Side-chain swaps in a nanobody against a Coleophoma EthD domain protein

The target is an EthD domain-containing protein from Coleophoma.

Target sequence: MPATVTLIYPLPTDTNAKPFDFTYYAEKHMPMVYEYWSSVGMTGYKVTKLEADSGYSTLCTLEWESAAAFRTAHSNQDVSTKIFGDIPNFSTVSPGIFVVGEVVASK

Starting nanobody, numbered sequentially along the chain: QVQLVESGGGLVQAGGSLRLSCAVSGRTGSNYAVGWFRQAPGKEREFVATILFNGLLTLYADSVKGRFTISRDTAKNMVFLQMNSLKIEDTALYYCAVNNNINVDLALKAEEYDYWGQGTQVTVSS

The two are predicted to dock like this:
Amino acid sequence: MPATVTLIYPLPTDTNAKPFDFTYYAEKHMPMVYEYWSSVGMTGYKVTKLEADSGYSTLCTLEWESAAAFRTAHSNQDVSTKIFGDIPNFSTVSPGIFVVGEVVASK
Amino acid sequence: QVQLVESGGGLVQAGGSLRLSCAVSGRTGSNYAVGWFRQAPGKEREFVATILFNGLLTLYADSVKGRFTISRDTAKNMVFLQMNSLKIEDTALYYCAVNNNINVDLALKAEEYDYWGQGTQVTVSS
Repeated sequence: MPATVTLIYPLPTDTNAKPFDFTYYAEKHMPMVYEYWSSVGMTGYKVTKLEADSGYSTLCTLEWESAAAFRTAHSNQDVSTKIFGDIPNFSTVSPGIFVVGEVVASK
Repeated sequence: QVQLVESGGGLVQAGGSLRLSCAVSGRTGSNYAVGWFRQAPGKEREFVATILFNGLLTLYADSVKGRFTISRDTAKNMVFLQMNSLKIEDTALYYCAVNNNINVDLALKAEEYDYWGQGTQVTVSS
């Protein structure tokens, strides 16, 4: 069953914090993620800038062949360190939501 | 100021299990690492496990990988270390610590952690 991995970054509570860096995320971070994970079951991704009144800045949806493929890829400590260790380069906050789900319908 | 209180240490036979807890208080914000370190008599403090990015990344020392699991309860601001298949060489004073700098390379290094608990003793007997 195809799966999605959903990450949602909240707006920082510190009004002096730098905003989420969409340019870095779209041009550097996500291409690197795809390079590492496309060979192990990641089939695509979408990055969405959320409306400010939602309380969240950013939605990232990862498309995967299966939840098991994601869990296996995620368990690779060396690769996960490179991918998630990049967070400080684009966000002052960690994702507030990180969930894996099975796709039950799409068009 | 961050305060850390470890609990759950004790005496256990080899092959047994223990669950350590770390209560983190006085800190706000979401971007920090919580790590477990241990120190046996006559040895330097060594890295055991760390959890970063609200649990998105967990890292383990090779010596404990597959036997120990780090986890967190964000609502209660607690971090846990589940220790299974304990060996005599796991005997040590176990510390939890907080690193406000979330650079992953630095999260493995004891000297980069700003706040430390008092430690909880784990003794594994044959």

All structures and effects here are computed rather than measured, with each outcome resting on how a predicted interface scores.

The first mutant makes three swaps in the binder: Asn31→Thr, Leu57→Gln and Val104→His. Asn31, in CDR1, hydrogen-bonds to the target loop at Thr92 and Ser94. Leu57, in CDR2, lies against target Ser80, Thr81 and Phe84, while Val104, in CDR3, meets Thr81 and Gly85 on the same helical stretch. The predicted effect is strongly negative. No reliable pose emerges; putting polar groups in place of hydrophobic ones may be costly, but the swaps cannot be judged separately.

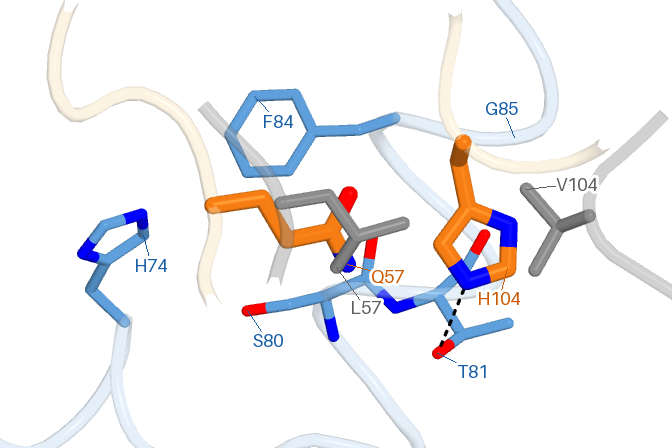
Leu57→Gln and Val104→His, with old side chains gray, new ones orange and target residues, including Ser80, Thr81, Phe84 and Gly85, blue. Only one of the repeated predictions is pictured each time, with dashes for its possible hydrogen bonds; the text counts only contacts that most of the models share.

Again from the starting design, Leu56→Phe is paired with Leu57→Ile. Leu56, in CDR2, nestles among target Phe84, Pro95 and Phe98, and its backbone hydrogen-bonds to His74. The modelled interface deteriorates sharply, and the binder cannot be placed with confidence. Both replacements are hydrophobic, which suggests that shape matters here too.

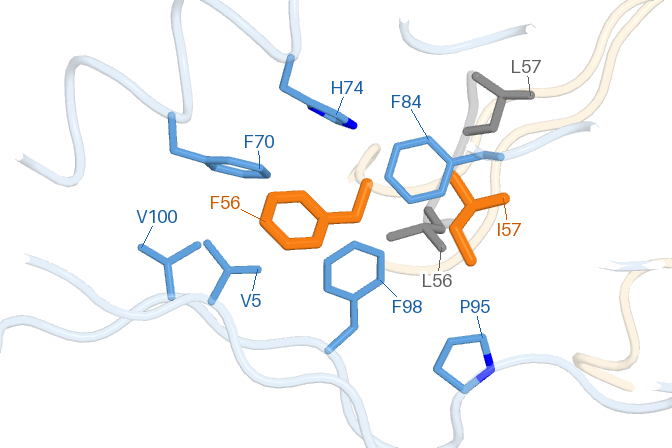
Leu56→Phe and Leu57→Ile beside target His74, Phe84, Pro95 and Phe98.

The next mutant combines Ser30→Met, Phe53→His and Leu57→Trp. Ser30 only grazes target Val93 and Ser94, whereas Phe53, in CDR2, covers target Phe84, Gly85, Ile87 and Pro88. This combination is expected to hurt badly. The pose is too uncertain to interpret, though histidine's polarity and tryptophan's bulk are plausible causes.

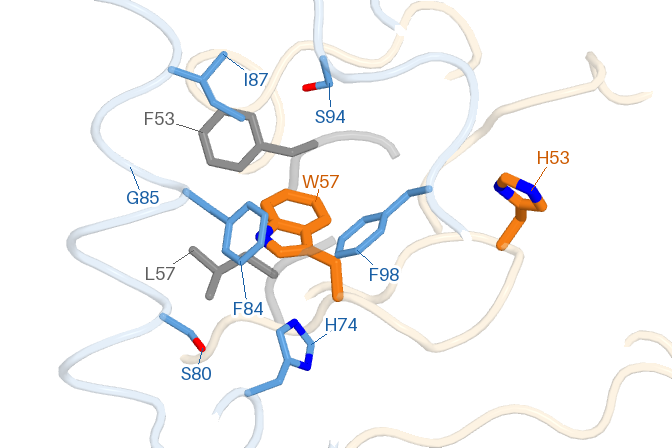
Leu57→Trp and Phe53→His near target Ser80, Phe84, Gly85 and Ile87.

Asn31→Phe and Leu56→Lys replace the binder's amide at the target loop and its leucine beside target Phe84 and Phe98. By the score, the mutant is far inferior, with no dependable pose. Burying a charge among nonpolar rings is probably unfavorable, although the new phenylalanine may contribute.

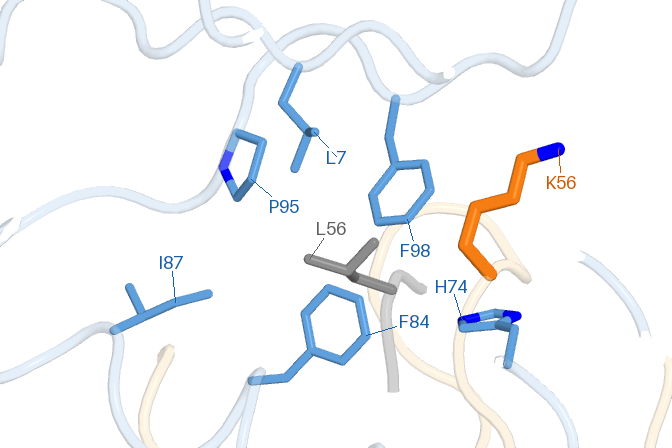
Leu56→Lys among target Leu7, Phe84, Ile87, Pro95 and Phe98.

Leu57→Tyr and Val104→Gln change two binder residues that both rest on target Thr81. A large negative effect is predicted, and the binder's placement is again uncertain. The helix surface may prefer compact aliphatic side chains to longer ones with polar tips.

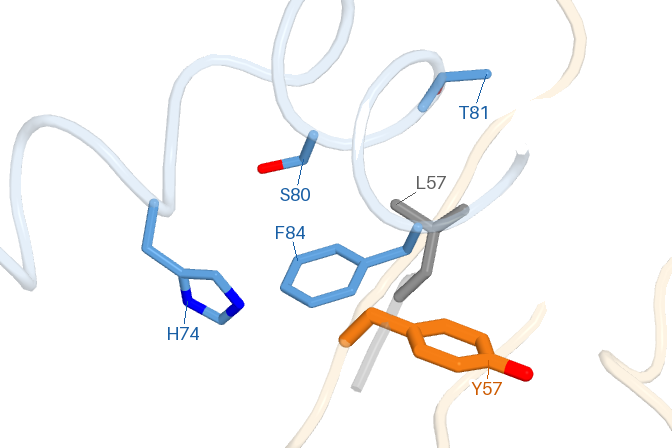
Leu57→Tyr beside target His74, Ser80, Thr81 and Phe84.

Phe53→Ala with Leu56→Phe removes a ring at one binder position touching target Phe84 and adds a ring at another. The score is essentially unchanged, so the starting design stays. Ala53 has no lasting contact and binder Leu57 loses target Thr81, but Phe56 keeps leucine's partners and also reaches target Ile87 and Ser94. The new ring may compensate for the missing one. Its earlier result alongside Ile57 could reflect either that isoleucine or crowding with Phe53.

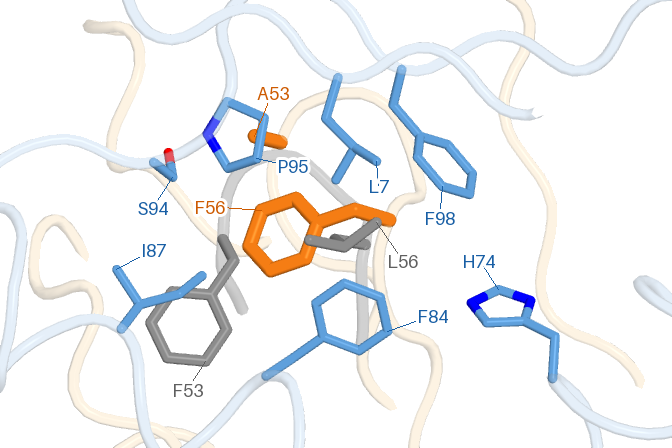
Leu56→Phe and Phe53→Ala with target Phe84, Ile87, Ser94, Pro95 and Phe98.

Asn31→Leu is tried alone. The asparagine touches target Val93 and hydrogen-bonds to the backbone of Thr92 and Ser94 and to the Ser94 side chain. The modelled interface improves, making this the best design so far. Leu31 gives up those bonds and lies against target Pro88, Thr92, Val93 and Ser94. Interface hydrogen bonds must repay the cost of displacing water, so broader nonpolar contact may be worth more here.

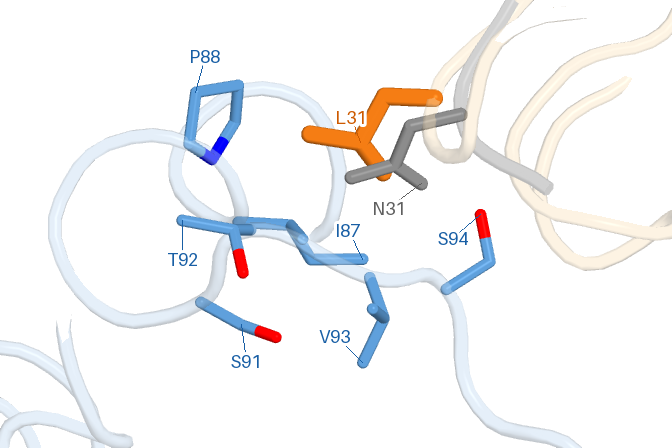
Asn31→Leu against target Pro88, Thr92, Val93 and Ser94.

With Leu31 carried forward, Ser30→Arg and Phe53→Trp follow. Ser30 now rests on target Val93, and Phe53 still covers the patch around target Ile87. The predicted effect is negative. Arg30 keeps the serine's contact, while Trp53 trades target Phe84 for Ser94. Binder Leu31, Leu56 and Val104 lose target Pro88, Leu7 and Thr81 respectively, perhaps because the larger ring unsettles the surrounding fit.

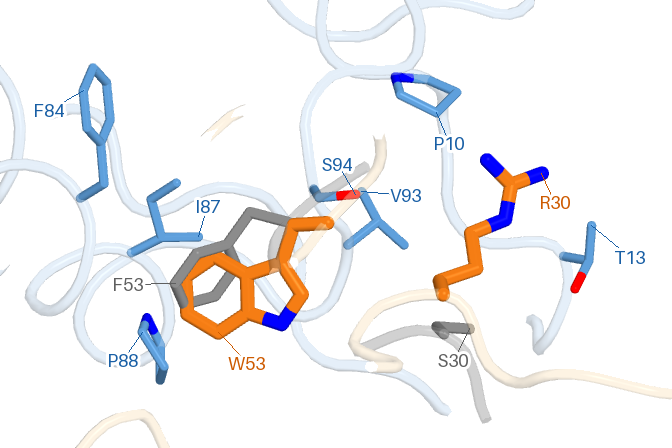
Phe53→Trp and Ser30→Arg near target Phe84, Ile87, Pro88, Val93 and Ser94.

Leu108→Asn alters a CDR3 residue that has no persistent contact with the target. The predicted effect is neutral, and the swap is not kept. Asparagine also stays clear of the target, which probably explains the indifference.

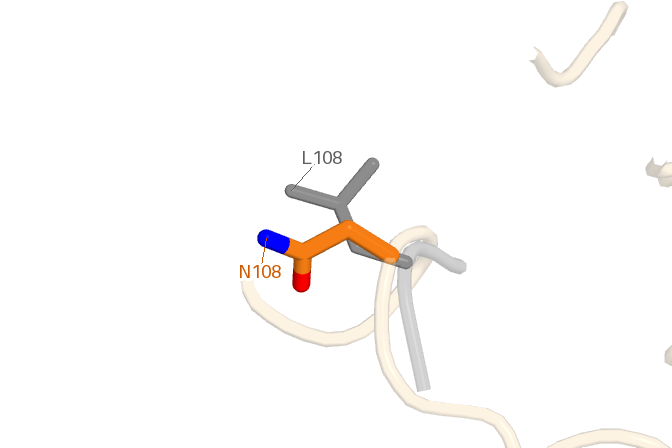
Leu108→Asn, with no target residue close enough to draw.

Phe53→Thr, Thr58→Asn and Leu59→Ser come together in CDR2. Besides the ring on target Phe84, they replace a threonine that brushes target Gln77 and a leucine that leans on it. The modelled interface deteriorates greatly. The binder shifts, Thr53 finds no stable partner, Asn58 and Ser59 only skim Gln77, and binder Leu31 loses target Pro88 and Thr92. The smaller side chains may offer too little surface to hold the original orientation.

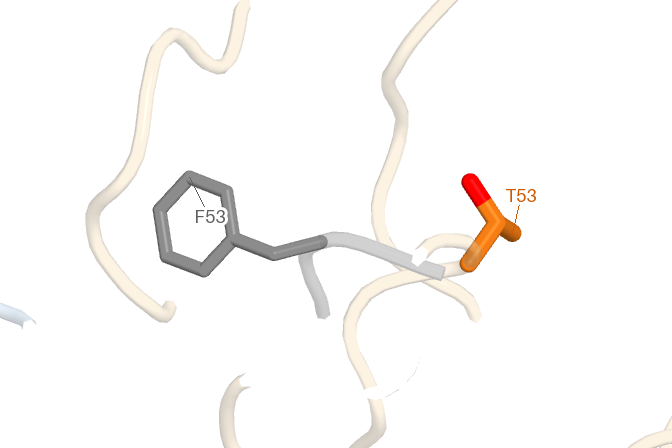
Phe53→Thr, with the old binder laid onto the new pose and no target residue near enough to draw.

Asn54→Ser shortens a CDR2 residue that contacts target Ser94 and hydrogen-bonds to the backbone of Pro95. The swap is expected to hurt. Serine makes only glancing contact with either, probably because its hydroxyl cannot reach as far as the amide.

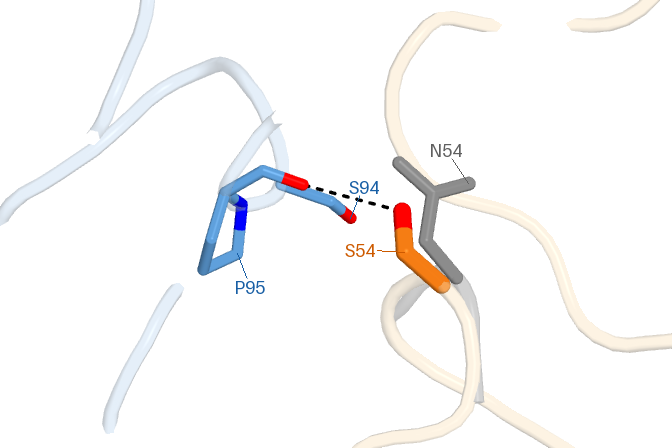
Asn54→Ser beside target Ser94 and Pro95.

Another mutant carries Leu31→Lys, Leu56→Ile and Leu59→Val. These leucines meet, respectively, the target loop around Val93, the target pocket of Leu7, Phe84, Pro95 and Phe98, and target Gln77. It scores as far inferior and yields no trustworthy pose. The new charge could be responsible, as could the way isoleucine and valine branch close to the backbone.

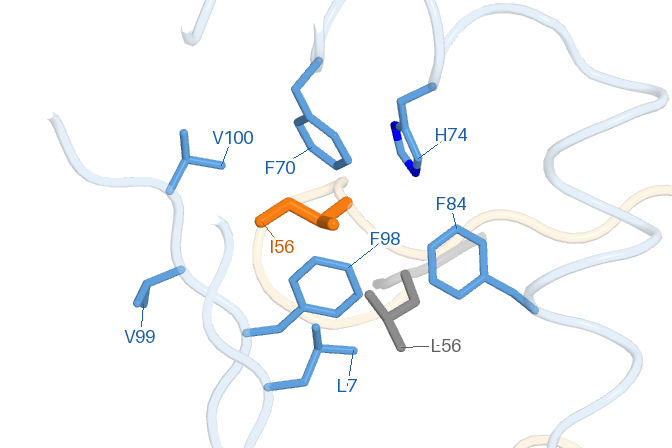
Leu56→Ile among target Leu7, His74, Phe84 and Phe98.

Leu56→Gly and Ile102→Phe remove the side chain from that pocket and enlarge a CDR3 residue that just reaches target Pro88. Together they are expected to hurt. Gly56 retains only the backbone bond to target His74. Phe102 spreads over target Ile87, Pro88 and Thr92 through Ser94, while binder Leu31 loses Pro88 and Ser94. The ring may compete with Leu31, and the added contacts apparently do not offset the emptied pocket.

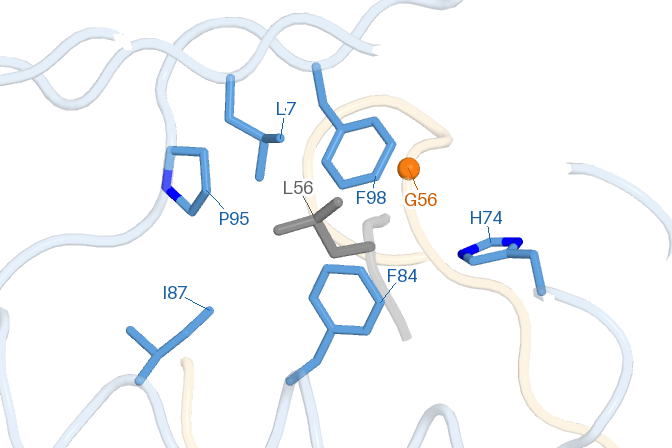
Leu56→Gly with target Leu7, His74, Phe84, Pro95 and Phe98.

Ala33→Gly, Leu52→Phe and Ile102→Met are made together. Of the old residues, only Ile102 has even a light contact, with target Pro88. The predicted effect is positive, and all three join Leu31 in the best design so far. Met102 settles onto Pro88, while Gly33 and Phe52 make no consistent target contact and binder Ser30 loses target Val93. Methionine's reach may help, but so may changes in how the binder's own loops pack.

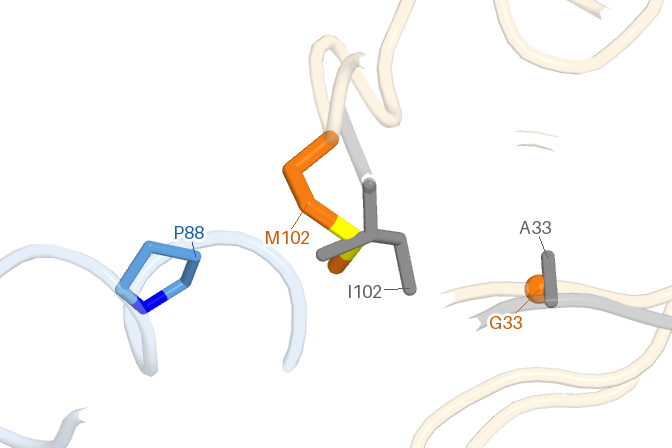
Ile102→Met and Ala33→Gly with target Pro88.

On that background come Leu31→Met and Leu108→Asn. Leu31 spans target Pro88 and Thr92 through Ser94, and Leu108 remains off the interface. This mutant is superior by the score and becomes the best design so far. Met31 keeps leucine's partners and adds target Ile87. Since Asn108 still makes no regular contact and was neutral alone, the longer, more flexible methionine is the likelier cause.

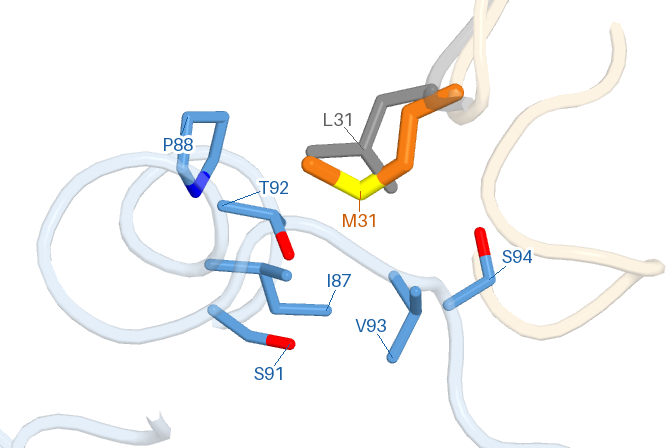
Leu31→Met against target Ile87, Pro88, Thr92, Val93 and Ser94.

Leu59→Tyr puts an aromatic side chain where the binder leans on target Gln77. The modelled interface deteriorates. Tyr59 keeps that contact and hydrogen-bonds to target Thr81, but binder Val104 loses Thr81, and the backbone bond to Gln77 moves from binder Tyr60 to Thr58. The new bond seems not to repay the rearrangement around it.

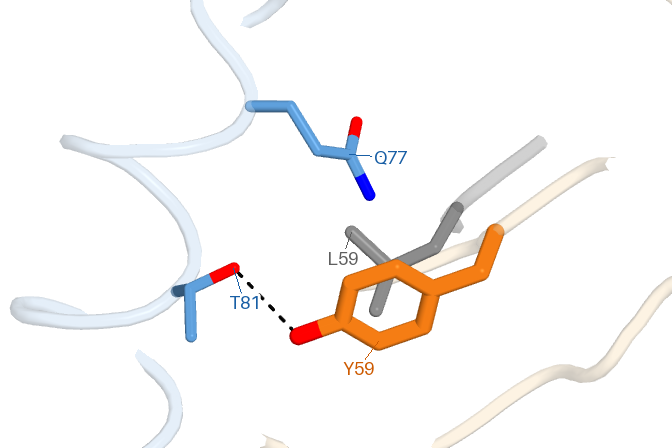
Leu59→Tyr beside target Gln77 and Thr81.

Phe53→Asn and Leu56→Asn place amides where the binder covers target Phe84, Ile87 and Pro88 and fills the adjoining pocket. The pair is expected to hurt severely. Asn53 forms a backbone hydrogen bond to target Ser94, Asn56 hardly reaches target His74 and Phe98, and binder Asn54 bonds to target Ser94 instead of Pro95. Polar contacts are probably a poor substitute for covering this hydrophobic surface.

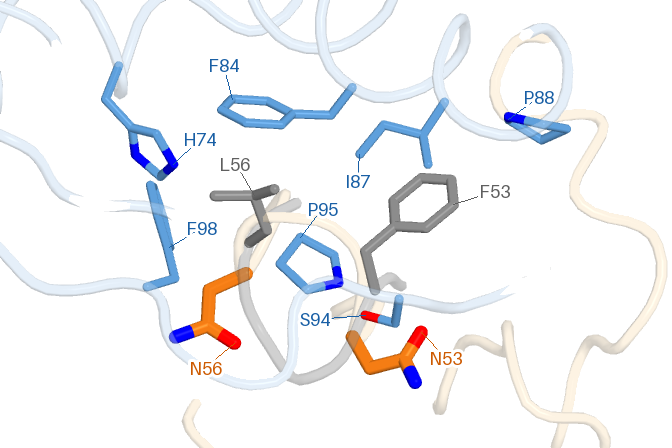
Leu56→Asn and Phe53→Asn near target Phe84, Ile87, Ser94, Pro95 and Phe98.

Met31→Asn and Asn108→Arg restore the original amide where methionine spans target Ile87, Pro88 and the loop, and add a charge at a position off the interface. The predicted effect is strongly negative. Asn31 hydrogen-bonds to target Ser94 but lacks methionine's packing, and Arg108 grazes target Gln77. Binder Ser30 loses a hydrogen bond to target Thr92, and Leu57 loses target Phe84. This fits a nonpolar preference at position 31, though arginine may share the blame.

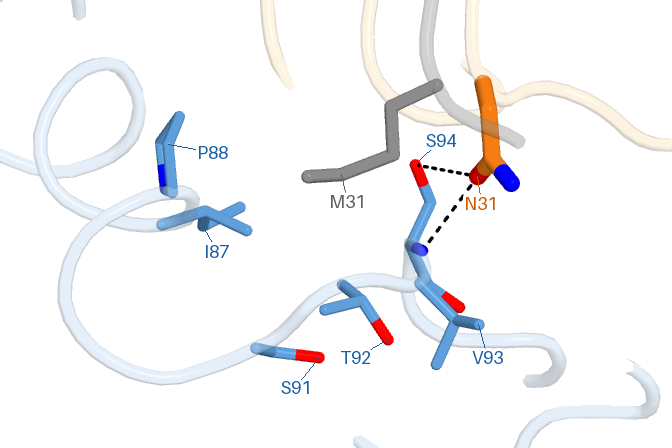
Met31→Asn beside target Ile87, Pro88, Thr92, Val93 and Ser94.

Val104→Glu changes the binder residue resting on target Thr81 and Gly85. By the score it is far inferior. Glutamate touches the same residues, so the contacts alone do not explain the drop. Partial burial of its charge, or repulsion from nearby target Asp86, might.

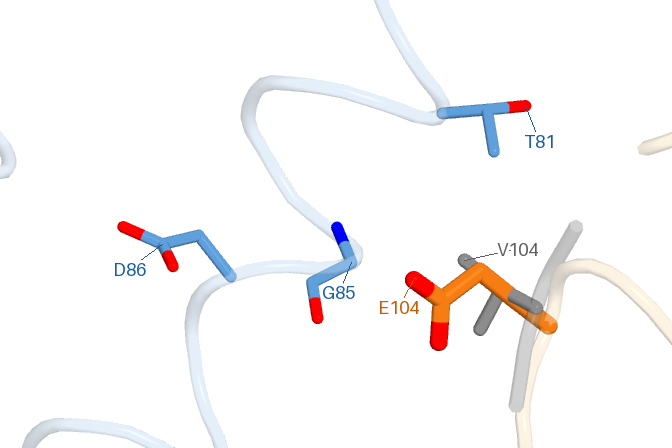
Val104→Glu with target Thr81, Gly85 and Asp86.

The best design overall carries Asn31→Met, Ala33→Gly, Leu52→Phe, Ile102→Met and Leu108→Asn. It is far superior to the start by the score, and its interface is predicted with confidence.

Final sequence: QVQLVESGGGLVQAGGSLRLSCAVSGRTGSMYGVGWFRQAPGKEREFVATIFFNGLLTLYADSVKGRFTISRDTAKNMVFLQMNSLKIEDTALYYCAVNNNMNVDLANKAEEYDYWGQGTQVTVSS

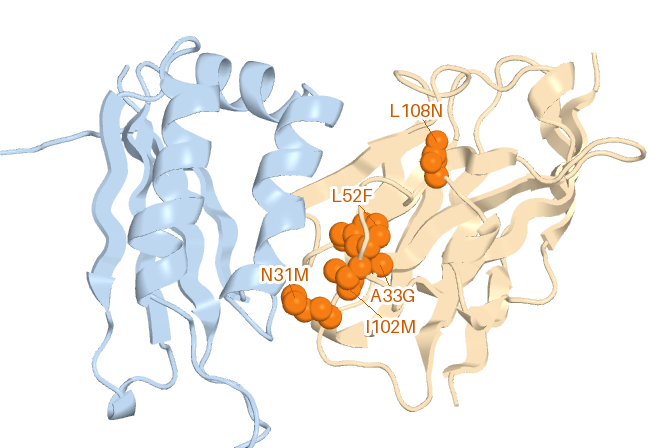
The whole final complex, with the target pale blue, the binder pale orange and side chains that differ from the start as orange spheres.

The predictions favor a binder whose CDR2 covers the hydrophobic surface around target Phe84. Binder Leu56 fills the pocket lined by Leu7, Phe84, Pro95 and Phe98, binder Phe53 covers Phe84, Ile87 and Pro88, and binder Leu57 lies along Ser80, Thr81 and Phe84. Losing the ring at 53 is tolerated only in the mutant that gains one at 56. At binder position 31, a flexible nonpolar side chain is favored over asparagine, with methionine apparently best.

Around this center, the predictions favor keeping binder Asn54 for its bond to target Pro95, Leu59 against target Gln77, and a compact, uncharged Val104 against target Thr81 and Gly85. Hydrogen bonds from binder Ser30 and the backbones of Leu56 and Tyr60 reach target Thr92, His74 and Gln77 respectively. Binder Gly33, Phe52 and Met102 are supported only as a group, and none is a steady contact in the final model.

The clearest things to avoid are glutamate at binder position 104, serine at 54 and tyrosine at 59, each unfavorable alone. With less certainty, because those swaps come in combinations, the predictions also disfavor polar or tiny residues at 56, polar residues or tryptophan at 53, and replacing Leu57.